# Tuning a minibinder against an alpha-D-phosphohexomutase C-terminal domain

The target, a bacterial alpha-D-phosphohexomutase C-terminal domain-containing protein: MVKKGKSGAEEIEAMMTRFRNNPPSELAGSKVATLYDYASLKGHSFTEGEDFSLHMPTTSNVLQYYTEDQTKVSIRPSGTEPKIKFYIEVHVPNIHTVDDLRAAEAQALEKVEKIKASLGI

The starting 92-residue minibinder: MKKKISLEEFIKELKKLNKKAKKNSKSSGGKISITYFIELNPGSNEIVLKPFPILFSFPNEEDEKEIIEYIYKSLENVEDFEEFKEFFEEFQ

Computed backbone of the complex, before any changes:
Amino acid sequence: MVKKGKSGAEEIEAMMTRFRNNPPSELAGSKVATLYDYASLKGHSFTEGEDFSLHMPTTSNVLQYYTEDQTKVSIRPSGTEPKIKFYIEVHVPNIHTVDDLRAAEAQALEKVEKIKASLGI
Amino acid sequence: MKKKISLEEFIKELKKLNKKAKKNSKSSGGKISITYFIELNPGSNEIVLKPFPILFSFPNEEDEKEIIEYIYKSLENVEDFEEFKEFFEEFQ
């Protein structure tokens, strides 16, 4: 009997359940302010302590965390492969030259490593 | 490995994304969002990091062009850009 993909799919489902039900309080030291759950089409503001509706044409198995320092982490399982994808958006202001971008990339990479630690990945 | 997107097409597509992002936010001065695309394979503990910086807005077109060309040179494959574009447009 072969359990390929099924075991991977079960692990991914467990990860999504964890991220949905037990979100981290902080990402890289910045407080998580908002959770967006596109599967239920609900948002939750941790700052205001209240829920709100998301207006999307369809549901998607996607979670997004938004932090006080405007970091955005989106979590999306692959539909065709036993993979889970993280889209980590880091904002670096005052980029005017290529040299500024190079410095910003180094800073962003350091922050991404802290975010991975916060997510337990 | 084939490069299907030209620099001119890349500039055009990235500017479309920048316009959409600018409608949804206010910013002063140059601003870049850097998105890291991380794939996790369960059972292997291997994490693949695929950096993909994108632009939000710039005060002038000459700075914007130079930055976009730098990003274009660092782009490893067109498929990662297309996946990011789809995600960004849908979940912005």

The binder's first strand pairs with the target strand running from Ile84 to Val92, extending the target's sheet. On one face, binder side chains meet the target helix bearing Leu101, Ala108 and Val112. On the other, the binder's third helix lies across target Ser74, Arg76 and Tyr87.

All structures and binding changes described here are computed predictions, not experimental observations. Each mutant is compared with its parent, the best design up to that point.

## 1. Ile34Tyr and Ile38Phe

Modeling Ile34Tyr with Ile38Phe appears to impair binding. In the parent, both isoleucines belong to the pairing strand: Ile34 lies against target Ala104, Glu105 and Ala108, and Ile38 against Phe86, Ile88 and Lys116. The mutant cannot be placed reliably, perhaps because aromatic rings crowd these spaces.

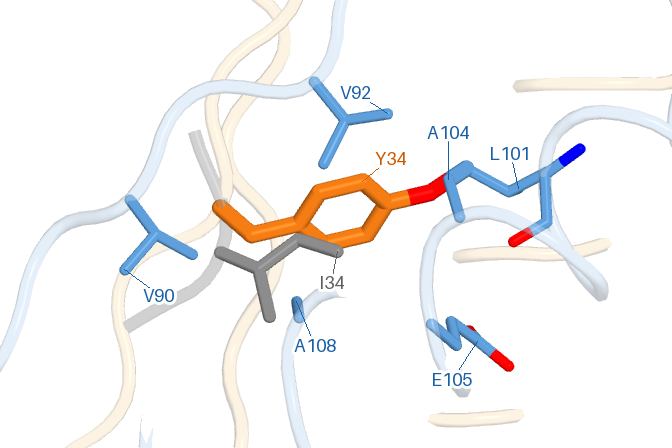
Ile34Tyr near target Ala104, Glu105 and Ala108, with the old side chain gray, the new one orange and target residues blue. Here and below, any dashes link polar atoms that lie close in one sampled model; the text goes by what most predictions agree on, which may be fewer bonds.

## 2. Leu40Lys and Tyr70Phe

For Leu40Lys with Tyr70Phe, predicted binding moves downward. The parent's Leu40 sits among target Met15, Ile84 and Phe86, and its Tyr70 hydrogen-bonds to target Glu105. No dependable binding mode emerges. A charge in that greasy pocket is a plausible cause, although the missing hydroxyl could contribute.

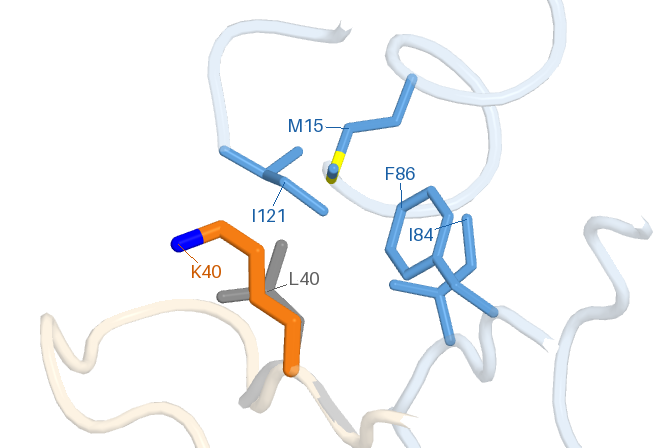
Leu40Lys beside target Met15, Ile84, Phe86 and Ile121.

## 3. Phe37Lys, Pro42Phe and Asp63Lys

The binder bearing Phe37Lys, Pro42Phe and Asp63Lys is predicted to outperform the parent. Pro42, in the loop after the pairing strand, touches target Glu11 and Ile12. Phenylalanine also reaches Gly8, Met15 and Pro82, and its backbone hydrogen-bonds to Pro82.

Lys37 keeps the contact with target Tyr87 but brings a like charge near Lys85, while residue 63 only grazes target His96 in either form. The ring's wider coverage is the likeliest benefit, though it is not tested alone. All three swaps carry forward.

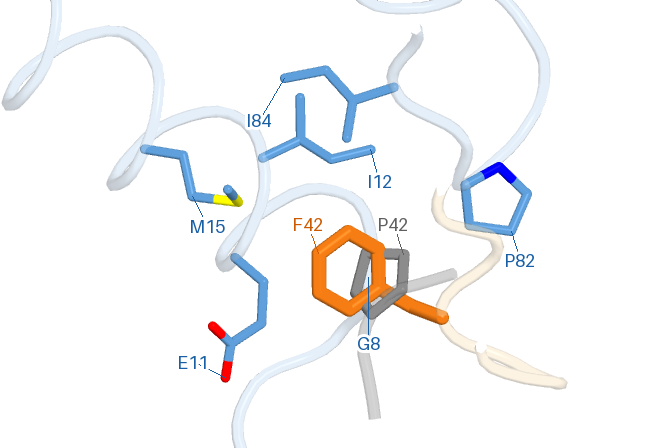
Pro42Phe among target Gly8, Glu11, Ile12, Met15 and Pro82.

## 4. Glu39Met and Phe87Leu

With Glu39Met and Phe87Leu, predicted binding gets worse. Methionine cannot keep the salt bridge from the binder's strand to target Lys83. In the third helix, Leu87 retains target Ser74 and Tyr87 but no longer reaches Arg76. Either loss could matter.

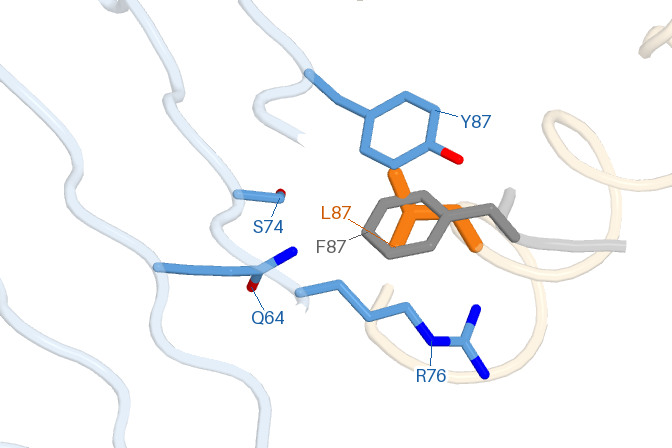
Phe87Leu facing target Ser74, Arg76 and Tyr87.

## 5. Phe42Leu, Leu55Glu and Gln92Glu

Together, Phe42Leu, Leu55Glu and Gln92Glu appear to impair binding severely in the model, leaving no trustworthy complex. The parent's Leu55 and Gln92 have little or no contact with the target, so suspicion falls on losing the ring beside target Ile12 and Met15. Glutamate in the binder's third strand might also disturb its fold.

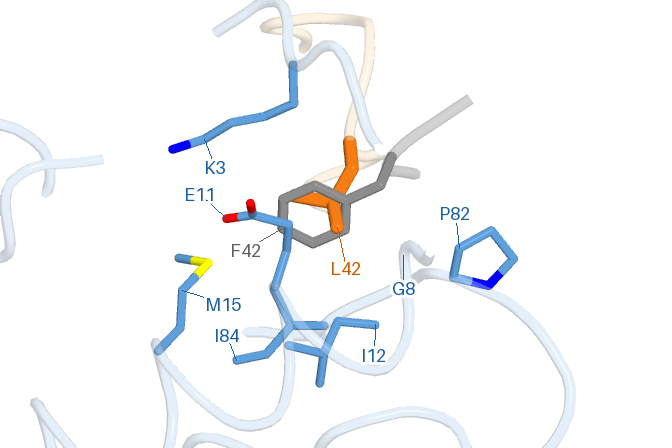
Phe42Leu near target Ile12, Met15 and Pro82.

## 6. Glu66Asp and Tyr70Ile

Glu66Asp with Tyr70Ile sends predicted binding sharply downward. Both lie in the binder's second helix. Ile70 still touches target Val98 and Leu101, but gives up Arg102 and the hydrogen bond to Glu105. Asp66 loses only a marginal contact with Val98, which suggests that the shorter reach at 70 matters more.

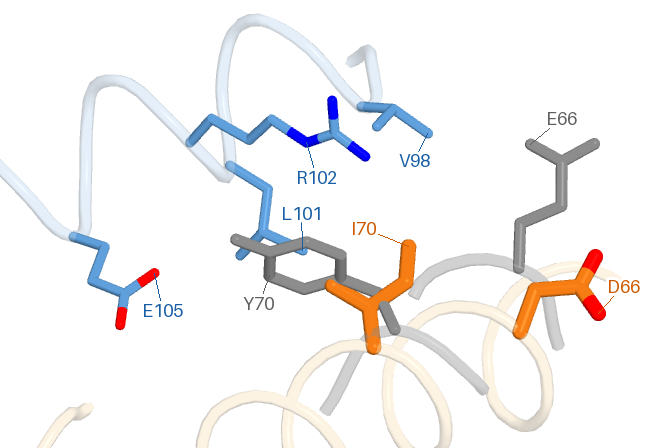
Tyr70Ile and Glu66Asp opposite target Val98, Leu101, Arg102 and Glu105.

## 7. Leu49Arg, Tyr70Pro and Gln92Arg

The mutant carrying Leu49Arg, Tyr70Pro and Gln92Arg is predicted to underperform the parent. Pro70 abandons the tyrosine's contacts and may distort its helix. Arg49 loses a light touch near target Leu109, and residue 92 remains peripheral. The binder's links from Ser33 to target Glu89 and from Glu39 to target Lys83 also disappear, and new contacts with target His96, Leu101 and Ala108 evidently do not compensate.

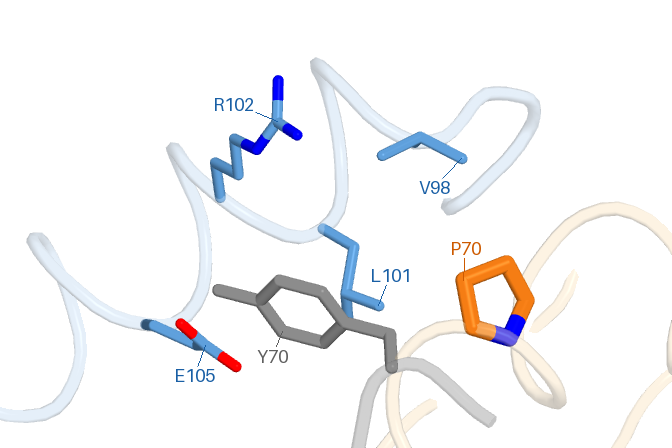
Tyr70Pro beside target Val98, Leu101, Arg102 and Glu105.

## 8. Tyr36Arg, Phe42Glu and Ile67Leu

When Tyr36Arg, Phe42Glu and Ile67Leu are combined, predicted binding gets much worse and the binder's position becomes uncertain. The parent's Tyr36 covers target Ala108, Leu109 and Val112, while Phe42 covers Ile12 and Met15. Placing charges on both nonpolar patches probably costs more than the conservative swap at 67, beside target Thr97.

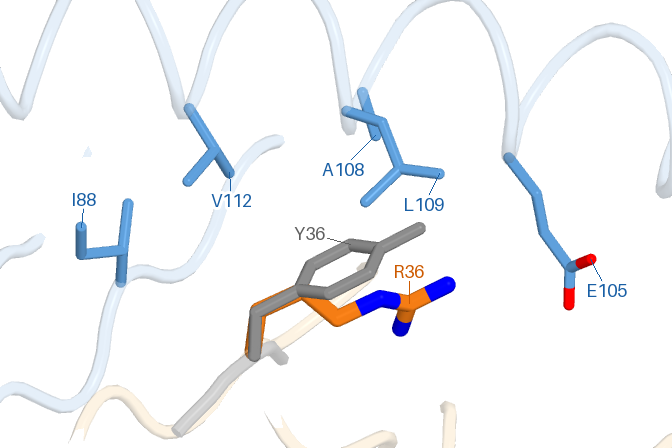
Tyr36Arg near target Ala108, Leu109 and Val112.

## 9. Tyr36Ser, Leu40Ala and Glu90Asp

Modeled together, Tyr36Ser, Leu40Ala and Glu90Asp appear to weaken binding. Ser36 and Ala40 preserve their backbone hydrogen bonds to target Ile88 and Ile84. However, serine packs only against Val112, and alanine vacates the pocket lined by Met15, Phe86 and Ile121. Asp90 gives up only faint contacts. Strand pairing thus seems to need side-chain packing to support it.

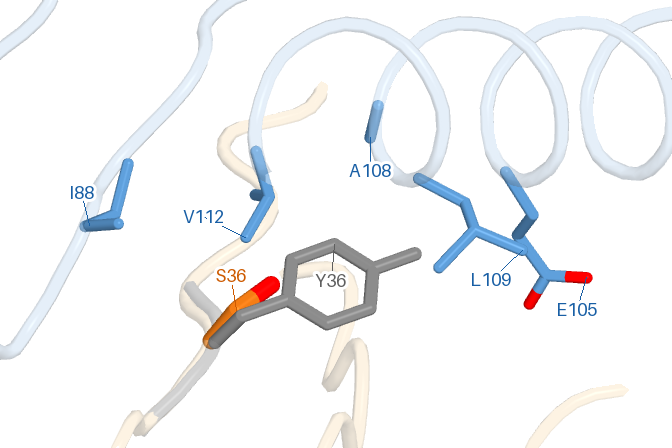
Tyr36Ser beside target Ile88, Ala108, Leu109 and Val112.

## 10. Phe87Leu and Phe91Met

The predicted direction for Phe87Leu with Phe91Met is downward. Leu87 keeps only target Tyr87. Met91 holds target Tyr38 and Val62 and adds Gln64 and Ser74, but loses Ser60 and the backbone hydrogen bond to Gln64. Flat rings may cover this face of the sheet better than aliphatic chains.

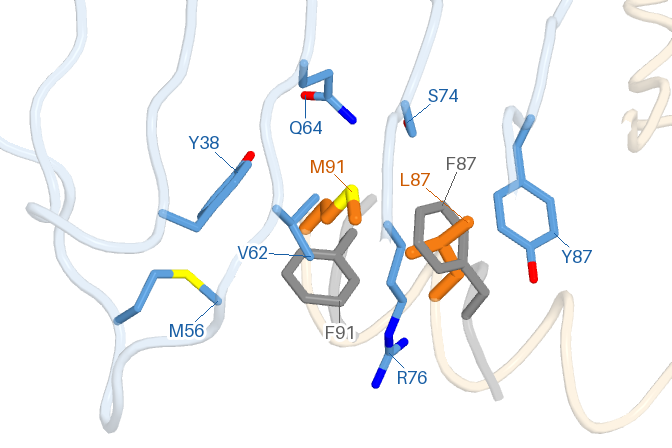
Phe91Met and Phe87Leu over target Tyr38, Val62, Gln64, Ser74 and Tyr87.

## 11. Ile47Leu, Lys63Ser and Phe91Leu

The binder with Ile47Leu, Lys63Ser and Phe91Leu falls far behind the parent in predicted binding, with no convincing placement. The parent's Ile47 and Lys63 merely brush target Lys116 and His96. Removing the ring that rests on target Tyr38, Ser60 and Val62 is therefore the leading suspect.

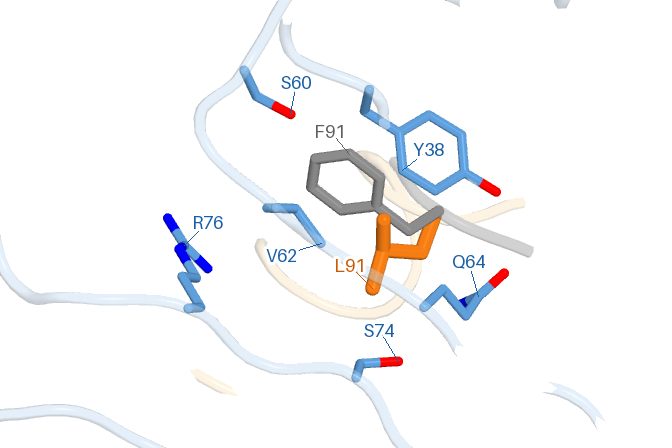
Phe91Leu near target Tyr38, Ser60, Val62 and Gln64.

## 12. Glu66Ile and Phe91Met

With Glu66Ile and Phe91Met, predicted binding gets far worse, and the complex is poorly defined. The ring at 91 is again absent, but mutant 10 suffers less with the same methionine. The parent's Glu66 scarcely meets target Val98, so the contacts do not explain the size of this drop.

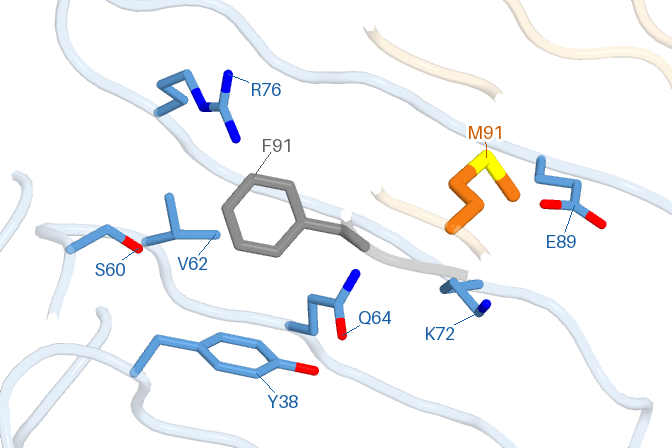
Phe91Met near target Tyr38, Ser60, Val62 and Gln64.

## 13. Lys31Ser and Gly43Glu

Modeling Lys31Ser with Gly43Glu appears to enhance binding. These swaps lie at opposite ends of the pairing strand. Ser31 trades packing against target His91 for glancing contacts with Val92, Pro93 and Ile95, and Glu43 just reaches target Pro82. Elsewhere, binder Ser27 gains target Asn94 and Ile34 gains Ala108, while Ile67 loses Thr97. These small shifts offer no clear cause. Both swaps join the parent.

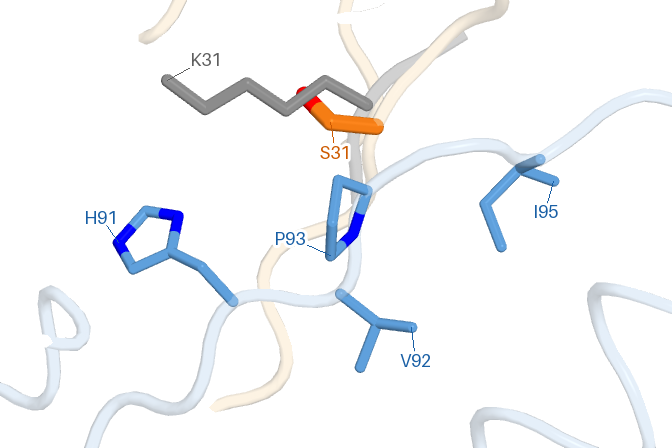
Lys31Ser beside target His91, Val92, Pro93 and Ile95.

## 14. Ile38Pro, Glu83Leu and Phe87Trp

Ile38Pro, Glu83Leu and Phe87Trp drive predicted binding steeply downward, and no reliable arrangement is found. Proline lacks the amide hydrogen used in strand pairing, here with target Phe86. Leucine cannot reproduce Glu83's salt bridge to target Lys85 or its hydrogen bond to Tyr87. With these confounding changes, tryptophan at 87 cannot be judged separately.

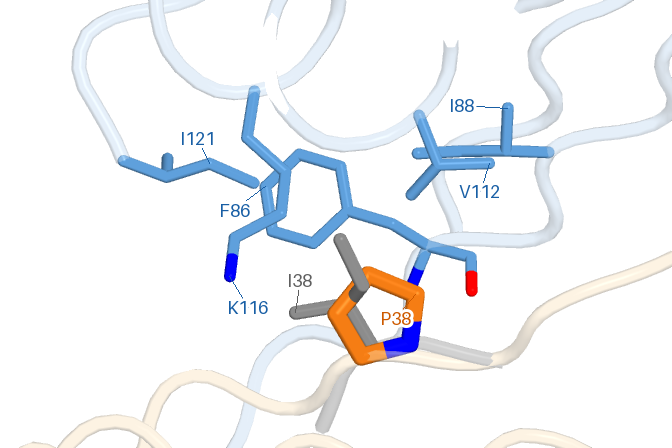
Ile38Pro near target Phe86, Ile88 and Lys116.

## 15. Gly30Pro and Ile32Ala

The binder bearing Gly30Pro and Ile32Ala is predicted to surpass the parent. Pro30 keeps the backbone hydrogen bonds to target Asn94 and Ile95 and adds packing against His96. Ala32 stays paired with target Val92 but sheds its side-chain contacts, including Leu101. Binder Ile71 now meets that leucine, and Phe42 gains target Ile84.

Proline may stiffen the loop entering the strand, and alanine may let the binder settle differently, but their effects are not separated. Both carry forward.

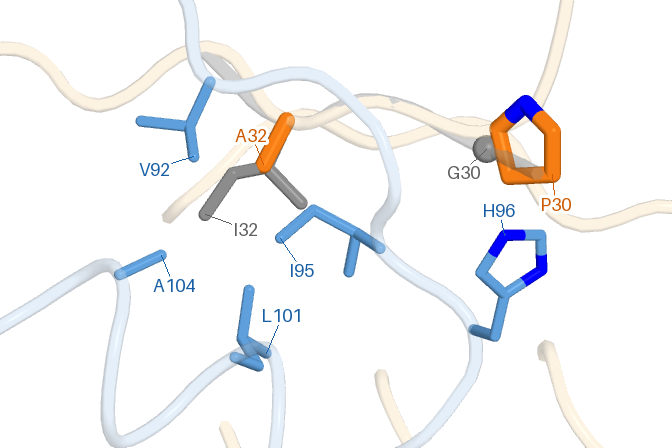
Ile32Ala and Gly30Pro beside target Val92, Ile95, His96 and Leu101.

## 16. Ile67Val and Tyr70Trp

With Ile67Val and Tyr70Trp, predicted binding stays about where it is. Trp70 covers target Val98, Leu101 and Arg102, as tyrosine does, without the hydrogen bond to Glu105. Residue 67 remains marginal, and binder Ile71 loses Leu101. Broad aromatic coverage may therefore matter more than the hydroxyl. The parent is retained.

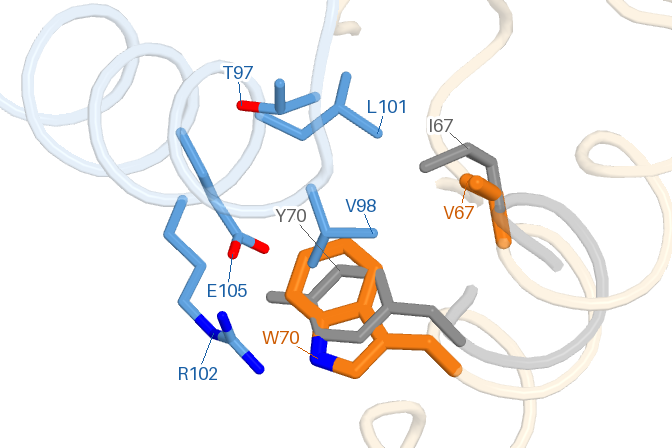
Tyr70Trp and Ile67Val opposite target Val98, Leu101 and Arg102.

## 17. Leu40Ile and Gln92Asn

In the model, Leu40Ile with Gln92Asn appears to leave binding essentially unaffected. Ile40 preserves the backbone pairing and the packing against target Ile84, Phe86 and Ile121, while Asn92 still hydrogen-bonds to target Lys72. Similar chemistry seems to do the same work, and the parent stands.

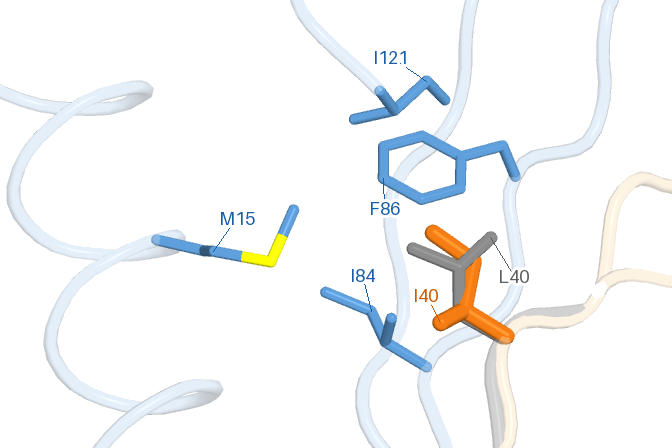
Leu40Ile among target Met15, Ile84, Phe86 and Ile121.

## What this target wants

The best design is mutant 15, predicted to bind far better than the start through a confidently modeled interface. It carries Gly30Pro, Lys31Ser, Ile32Ala, Phe37Lys, Pro42Phe, Gly43Glu and Asp63Lys.

Its sequence: MKKKISLEEFIKELKKLNKKAKKNSKSSGPSASITYKIELNFESNEIVLKPFPILFSFPNEEKEKEIIEYIYKSLENVEDFEEFKEFFEEFQ

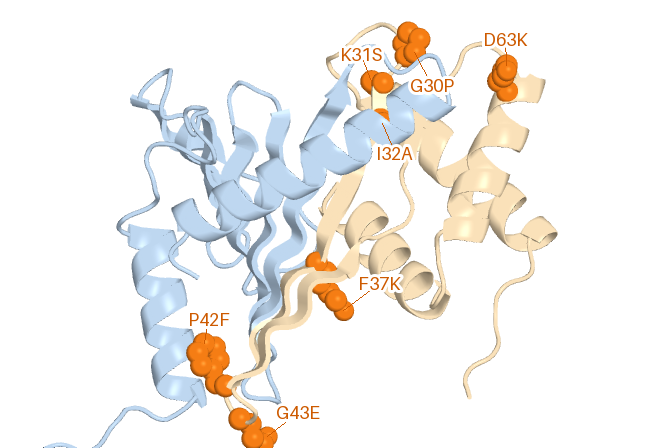
The final complex, with the target pale blue, the binder pale orange and side chains that differ from the start as orange spheres.

Because every mutant combines swaps, preferences at single positions remain inferences. The predictions favor an unbroken binder strand paired with target Ile84 through Val92. Along it, they favor isoleucine at 34 and 38, tyrosine at 36, and leucine or isoleucine at 40. The strand's entrance accommodates Pro30 followed by small residues, and its exit suits Phe42 against target Ile12 and Met15.

In the binder's helices, the predictions favor tyrosine or tryptophan at 70, over target Val98, Leu101 and Arg102, and phenylalanine at 87 and 91, over the sheet. Acidic residues at 39 and 83 complement target Lys83 and Lys85.

They disfavor charges at binder positions 36, 40 and 42, proline at 38 or 70, aromatic bulk at 34 and 38 together, and smaller replacements for the rings at 36, 42, 70, 87 and 91.